Q: Which surface of the target does this binder cover?

A: It lies along an exposed strand of the bacterial ribosome-associated translation inhibitor RaiA, and over the loop and helix that follow. The structures are predictions, and every binding outcome is inferred from them without measurement.

Q: The target sequence is: MQIYIRARHVEVTEVLHAQVERRLGFVLGRFGARIGRVVVRFSDTNGHRGGREKRCQIDVGLRPLGSVRSEDTDADLFVAVNGAAARVARAVARVLEREREKEGNHHARKAK

The starting 87-residue minibinder is: MSLDDFEDEAFERLDPRRAERALRAYARRHGIRERFAVIERREGEDGRPYFVLYYDGERHEFRRWRDASAFIREHDIDGYYVEYFRR

A model of the two together, with the target as the first chain:
């Protein structure tokens, strides 16, 4: 899988870069070659809602086609990353399961 | 086309150097004053990572992320993009 990190008005440390790689490998690795390009976007949101200031959005490209996107917000970038990663992994799992159900239905019809 | 959509398309189709040039041209065309750097994390022949930073049409190399990060602060760069490779 290929990872891109985008940051706006947020300093991303080397430790956070390593955490992104490690976390995405952990939660997405089981999907294998279905995972294409992954874009992680960090931004600093204003504190309108009482102290949640950091946003992490993760966009996962699927092979051969499709994508899923999830995000989380927290005062701590590490927490936002972990939350967004868990959410996007669940979204990927749901998409791939739905594809298997459609293919199973087609095979059952043709076998008759 | 929004800046985010332009960024996504540029990084889909262009290498990091060309992506920086495209982003800079887009910003100039649309009166966007934000400054952006594009960074490529590469693996050296010794197996250790290094970073190539493109900014304002110039290429810079850094051994450590903290040195690239210091460059970003020193130039008041508003945002950046890091491309990671996995084998």
């Amino acid at each position: 899988m290929q990872i891109y990190i985008r940051a706006r008005h947020v300093e991303v440390t080397e430790v956070l870069h390593a955490q992104v790689e490690r976390r995405l490998g952990f939660v997405l690795g089981r999907f294998g070659a279905r995972i294409g390009r992954v874009v992680v976007r960090f931004s600093d949101t204003n504190g309108h809602r009482g102290g949640r200031e950091k946003r992490c959005q993760i966009d996962v490209g699927l092979r051969p086609l499709g994508s899923v996107r999830s995000e989380d917000t927290d005062a701590d970038l590490f927490v936002a990353v972990n939350g967004a990663a868990a959410r996007v992994a669940r979204a990927v799992a749901r998409v791939l399961e739905r594809e298997r159900e459609k293919e199973g239905n087609h095979h059952a019809r043709k076998a008759k | 086309m929004s800046l985010d959509d332009f960024e996504d398309e540029a990084f889909e189709r262009l290498d990091p150097r060309r992506a920086e040039r495209a982003l800079r041209a887009y910003a100039r065309r649309h009166g966007i004053r934000e400054r952006f750097a594009v960074i490529e994390r590469r693996e050296g022949e010794d197996g250790r990572p290094y970073f190539v930073l493109y900014y304002d049409g110039e290429r810079h190399e850094f051994r450590r992320w903290r040195d690239a990060s210091a460059f970003i602060r020193e130039h008041d760069i508003d945002g950046y993009y890091v491309e990671y490779f996995r084998r």

How do they meet?

A: Binder strand 4 pairs with the backbone of target Ile3, Ile5 and Ala7. Acidic residues on binder helix 1 face target Arg6, Arg8 and Arg41, while helix 3 reaches the stretch from target Glu11 to His17. Each candidate mutates the best binder so far, the parent, and is compared with it.

Q: Does Phe11Val reduce the binder's affinity for the target?

A: No, predicted affinity is about the same, so the parent stays. In helix 1, phenylalanine only grazes target Tyr4 and Arg37, while valine rests against Tyr4, apparently an even trade.

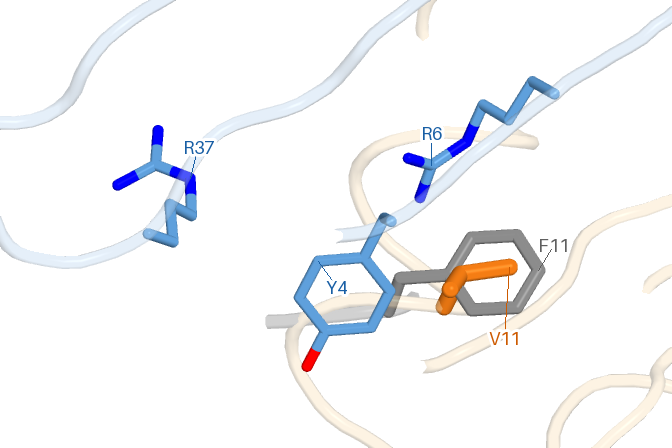
Phe11Val near target Tyr4, Arg6 and Arg37, with the old side chain gray, the new one orange and target residues blue. Only one of the repeated predictions is pictured each time, with dashes for its possible hydrogen bonds; the text follows the consensus of the predictions, so the two can differ.

Q: How does binding shift, if at all, with Val82Leu?

A: It shifts upward in the prediction, and this becomes the parent. Both residues pair strand 4 with the backbone of target Ile5 and touch His17, but leucine also packs against Ile5. Its longer reach probably fills hydrophobic space there.

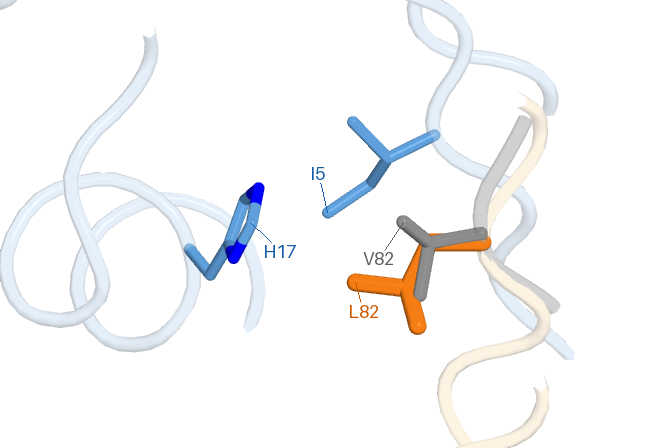
Val82Leu beside target Ile5 and His17.

Q: With Gly79Asn, does the binder become less sticky?

A: Yes, it is predicted to be less sticky. This strand 4 glycine sits lightly by target Ala7 and Arg8. Asparagine leans on Arg8, but binder Leu82 loses its packing with target Ile5, suggesting that the added side chain disturbs the strand's fit.

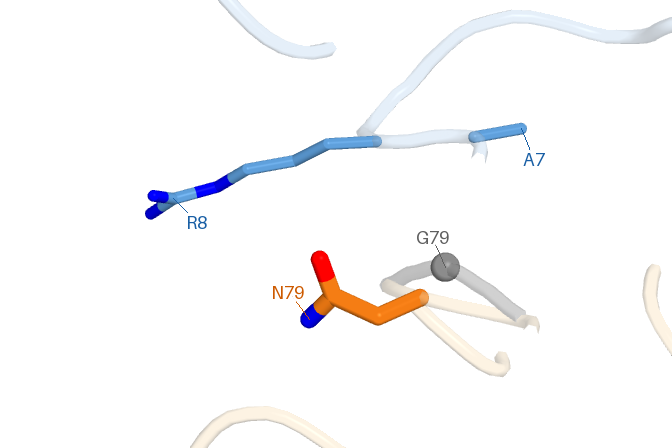
Gly79Asn beside target Ala7 and Arg8.

Q: Does Glu7Gln lower affinity?

A: No, computed affinity hardly moves, and the parent stays. This helix 1 position trades salt bridges with target Arg6 and Arg8 for a hydrogen bond to Arg6. Binder Asp4 picks up a salt bridge to Arg8, which may compensate.

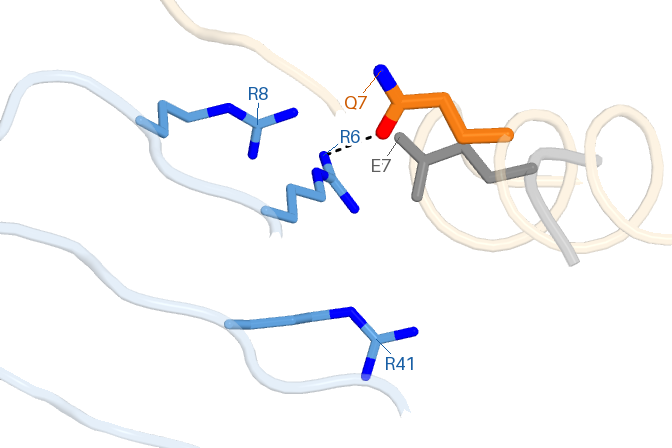
Glu7Gln with target Arg6, Arg8 and Arg41.

Q: Which way, if any, does Tyr81Ser move binding?

A: Predicted binding moves upward, making this the parent. Tyrosine on strand 4 lies against target Arg6; serine keeps that contact and adds a hydrogen bond. A small polar group may suit the arginine better. Meanwhile, target Arg8 switches its salt bridge from binder Glu34 to Asp4.

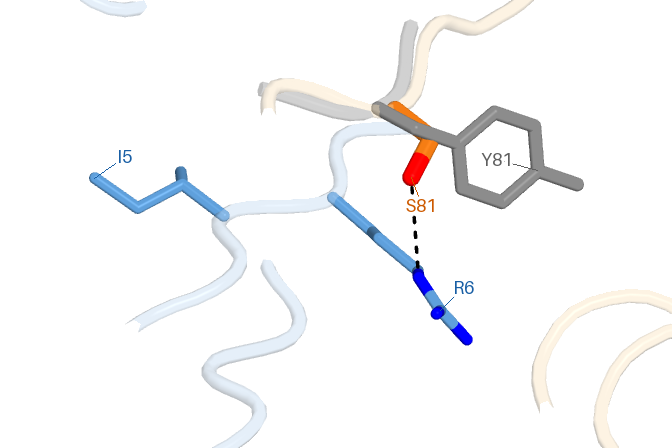
Tyr81Ser beside target Ile5 and Arg6.

Q: Is the binder less sticky with Tyr84Thr?

A: No, it is modelled as about equally sticky, and tyrosine is retained. The strand 4 ring covers target Ile3, Ile5, His17 and Glu21. Threonine covers less and loses the hydrogen bond to Glu21, but keeps the strand pairing and adds a bond to Ile3's backbone, perhaps balancing the loss.

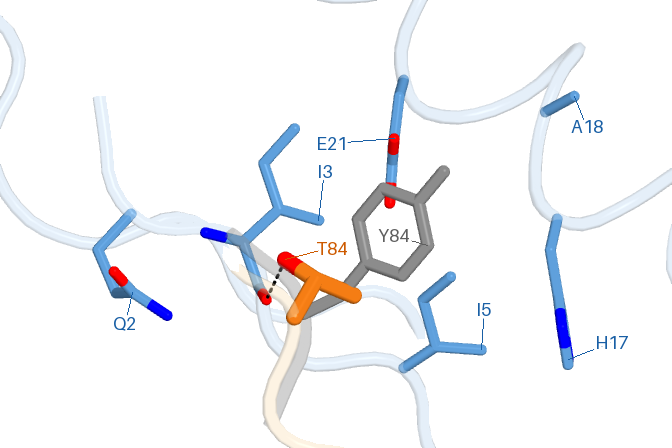
Tyr84Thr among target Ile3, Ile5, His17 and Glu21.

Q: Does Glu7Phe/Ser69Asn/Arg86Tyr reduce affinity?

A: No, it raises predicted affinity and becomes the parent. Phe7 gives up the salt bridges but still lies against target Arg6. Asn69, in helix 3, keeps serine's hydrogen bond to target Glu11, packs against that residue and bonds to the backbone of Val12. Loop residue Tyr86 settles on target Glu21, which arginine only brushed. The mutations arrive together, so none can be credited alone.

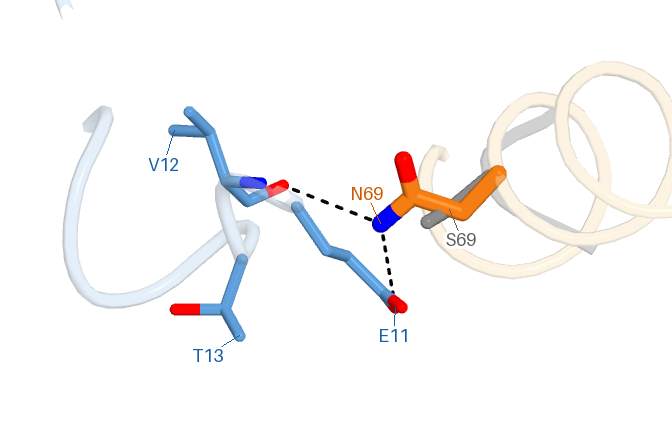
Ser69Asn beside target Glu11, Val12 and Thr13.

Q: How does binding shift, if at all, with Gly79Asn on this parent?

A: It shifts sharply downward in the prediction. Asparagine again meets target Arg8 and now hydrogen-bonds to Arg6, while binder Ser81 loses its own bond to Arg6. The two may compete, on top of any crowding that glycine avoids.

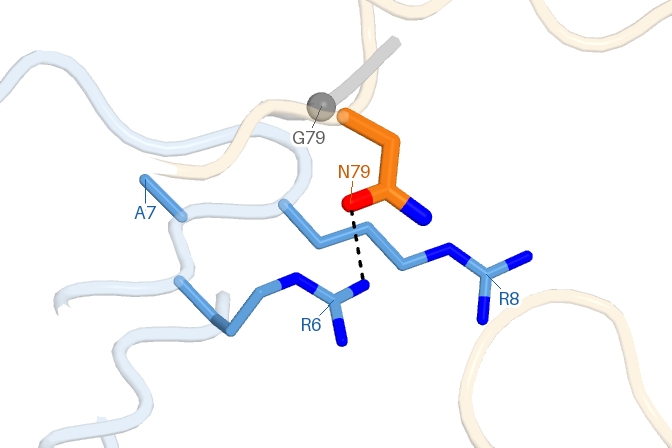
Gly79Asn with target Arg6, Ala7 and Arg8.

Q: Does Tyr80Val make the binder less sticky?

A: Yes, much less, as modelled. Valine preserves strand 4's backbone pairing with target Ala7 but loses the ring's packing there. Binder Trp65 and Leu82 also lose contact with target His17, so the ring probably supports its neighbors.

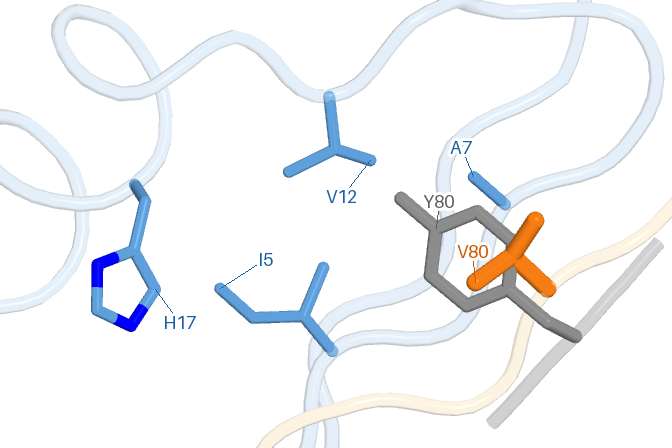
Tyr80Val with target Ile5, Ala7, Val12 and His17.

Q: Does Glu34Ser cost affinity?

A: Yes, predicted affinity falls greatly. The loop glutamate forms a salt bridge with target Arg8, whereas serine finds no lasting partner. Helix 1 contacts rearrange too, suggesting that this charge pair helps position the binder.

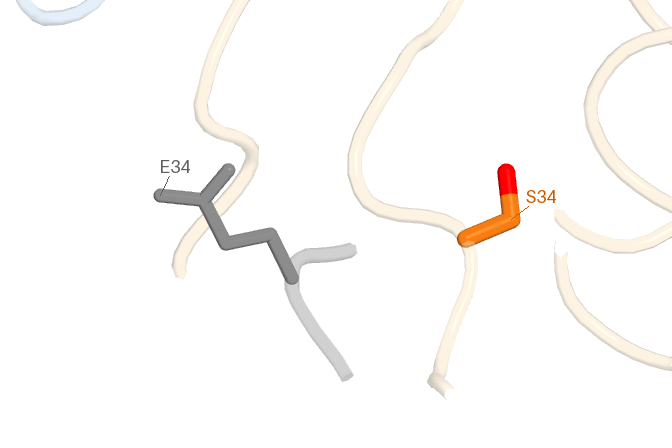
Glu34Ser, with the old binder overlaid on the new pose.

Q: What does Trp65Phe do to binding?

A: Computed binding shifts downward. Tryptophan in helix 3 hydrogen-bonds to the backbone of target Val12 and covers Thr13, Glu14 and His17. Phenylalanine keeps the latter two contacts and makes a backbone hydrogen bond with Glu14, but its smaller ring lacks a hydrogen-bond donor, a likely reason for the drop.

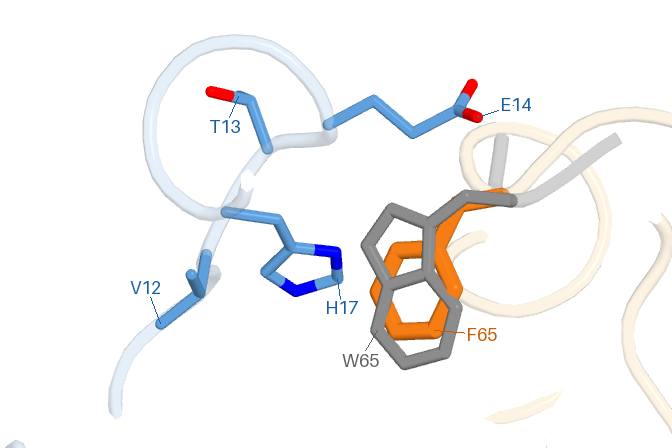
Trp65Phe beside target Val12, Thr13, Glu14 and His17.

Q: With Glu34Asn/Tyr80Phe/Glu83Arg, is the binder less sticky?

A: Yes, it is expected to be far less sticky. Asn34 loses the salt bridge to target Arg8. Phe80 holds on to target Ala7 and adds Val12. Arg83, on strand 4, still touches target Tyr4 but exchanges a hydrogen bond to Gln2 for packing. The lost bridge echoes Glu34Ser, though this candidate cannot isolate the cause.

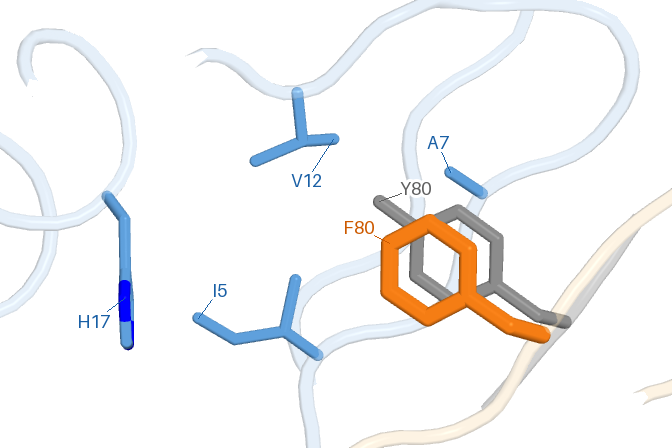
Tyr80Phe with target Ile5, Ala7, Val12 and His17.

Q: Does Phe11Val/Glu12Arg/Gly79Asn reduce affinity?

A: Yes, it reduces predicted affinity. Val11 maintains contact with target Tyr4, Arg12 in helix 1 puts a positive charge beside target Arg37, and Asn79 again engages target Arg6 and Arg8. Charge repulsion and the loss of glycine could both contribute.

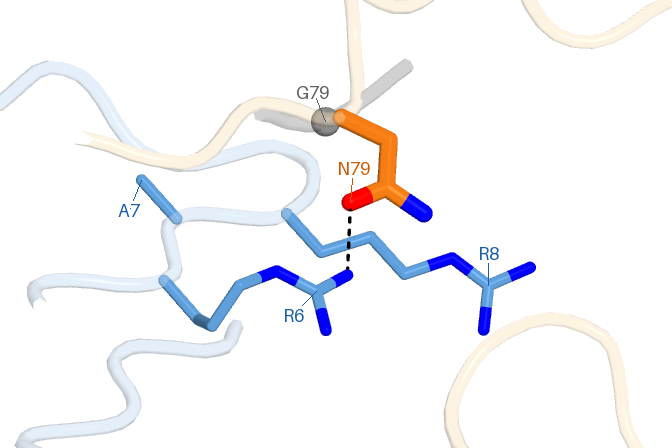
Gly79Asn in the triple mutant, near target Arg6, Ala7 and Arg8.

Q: How does binding respond to Leu82Val?

A: It shifts far downward in the prediction. Returning to valine keeps the strand pairing and contact with target His17 but removes the packing against Ile5, reinforcing the inference that leucine's reach matters.

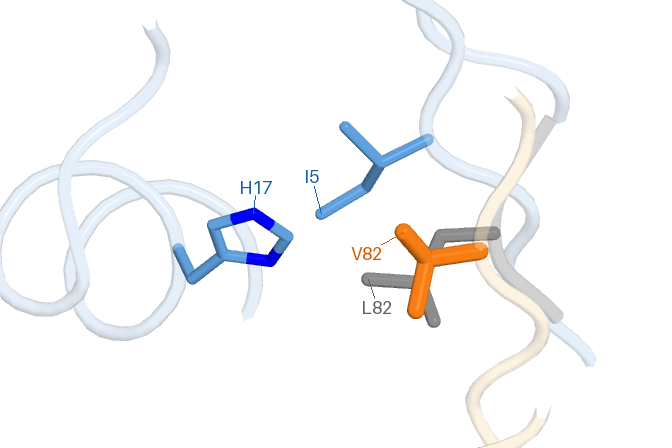
Leu82Val beside target Ile5 and His17.

Q: Does Asp78Thr leave the binder less sticky?

A: Yes, much less, by prediction. Both loop residues pair with the backbone of target His9 and rest against it, but only aspartate makes a further hydrogen bond to it. Strand 4 also loses some packing, so aspartate may anchor the strand's entrance.

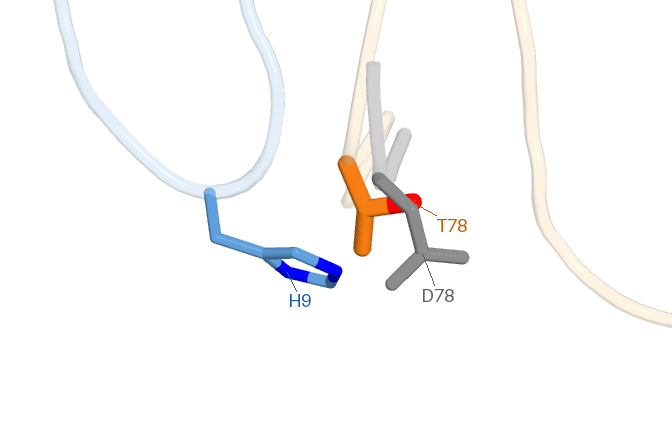
Asp78Thr beside target His9.

Q: Does Phe36Gln lower affinity?

A: Yes, computed affinity drops steeply. The phenylalanine on strand 1 lies against target Arg8, which glutamine scarcely reaches. A flat aromatic face probably gives the arginine a better resting surface.

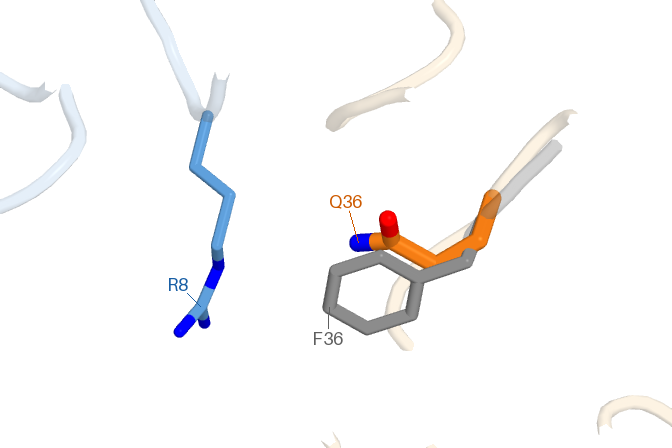
Phe36Gln beside target Arg8.

Q: Does binding shift with Phe85Gln?

A: Predicted binding shifts strongly downward. The loop phenylalanine packs against target Gln2, while glutamine only skims Met1, Gln2 and Glu21. Binder Leu82 also loses its packing with target Ile5, so the ring may steady this end of the paired strands.

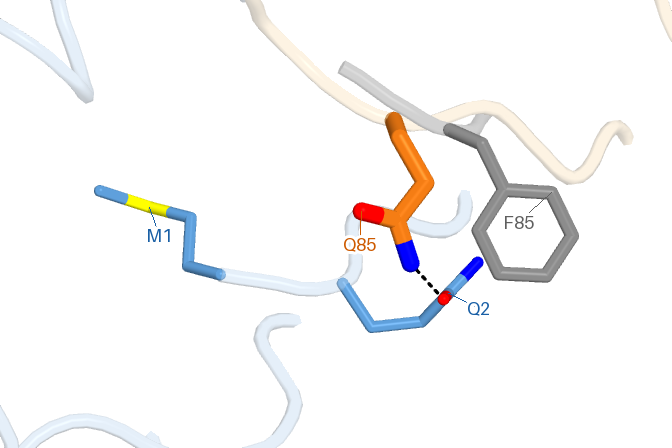
Phe85Gln near target Met1 and Gln2.

Q: Which candidate is best overall?

A: The one carrying Glu7Phe/Ser69Asn/Tyr81Ser/Val82Leu/Arg86Tyr. It is predicted to bind far better than the start, with a confidently modelled interface. Its sequence is: MSLDDFFDEAFERLDPRRAERALRAYARRHGIRERFAVIERREGEDGRPYFVLYYDGERHEFRRWRDANAFIREHDIDGYSLEYFYR

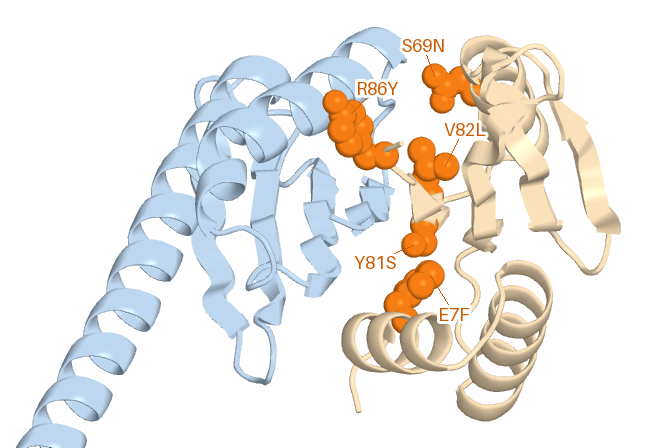
The final complex, with the target pale blue, the binder pale orange and side chains that differ from the start as orange spheres.

Q: What does this target want from a binder?

A: The predictions favor backbone pairing from binder positions 78 to 84 along target Ile3 to His9. Within that run, they favor Asp78 bonding to target His9, glycine at 79, an aromatic ring at 80, small polar Ser81 by target Arg6, and Leu82 reaching target Ile5. Around it, they favor acidic Glu34 and aromatic Phe36 at target Arg8, Trp65 bonding to the backbone of target Val12, and Phe85 against target Gln2. Binder Phe7, Asn69 and Tyr86 are supported as a group, and positions 7, 11 and 84 show some tolerance.

They disfavor asparagine at 79, shortening Leu82, removing the acids at 34 or 78, and shrinking or losing the rings at 36, 65, 80 or 85. A positive charge beside target Arg37 may also be worth avoiding.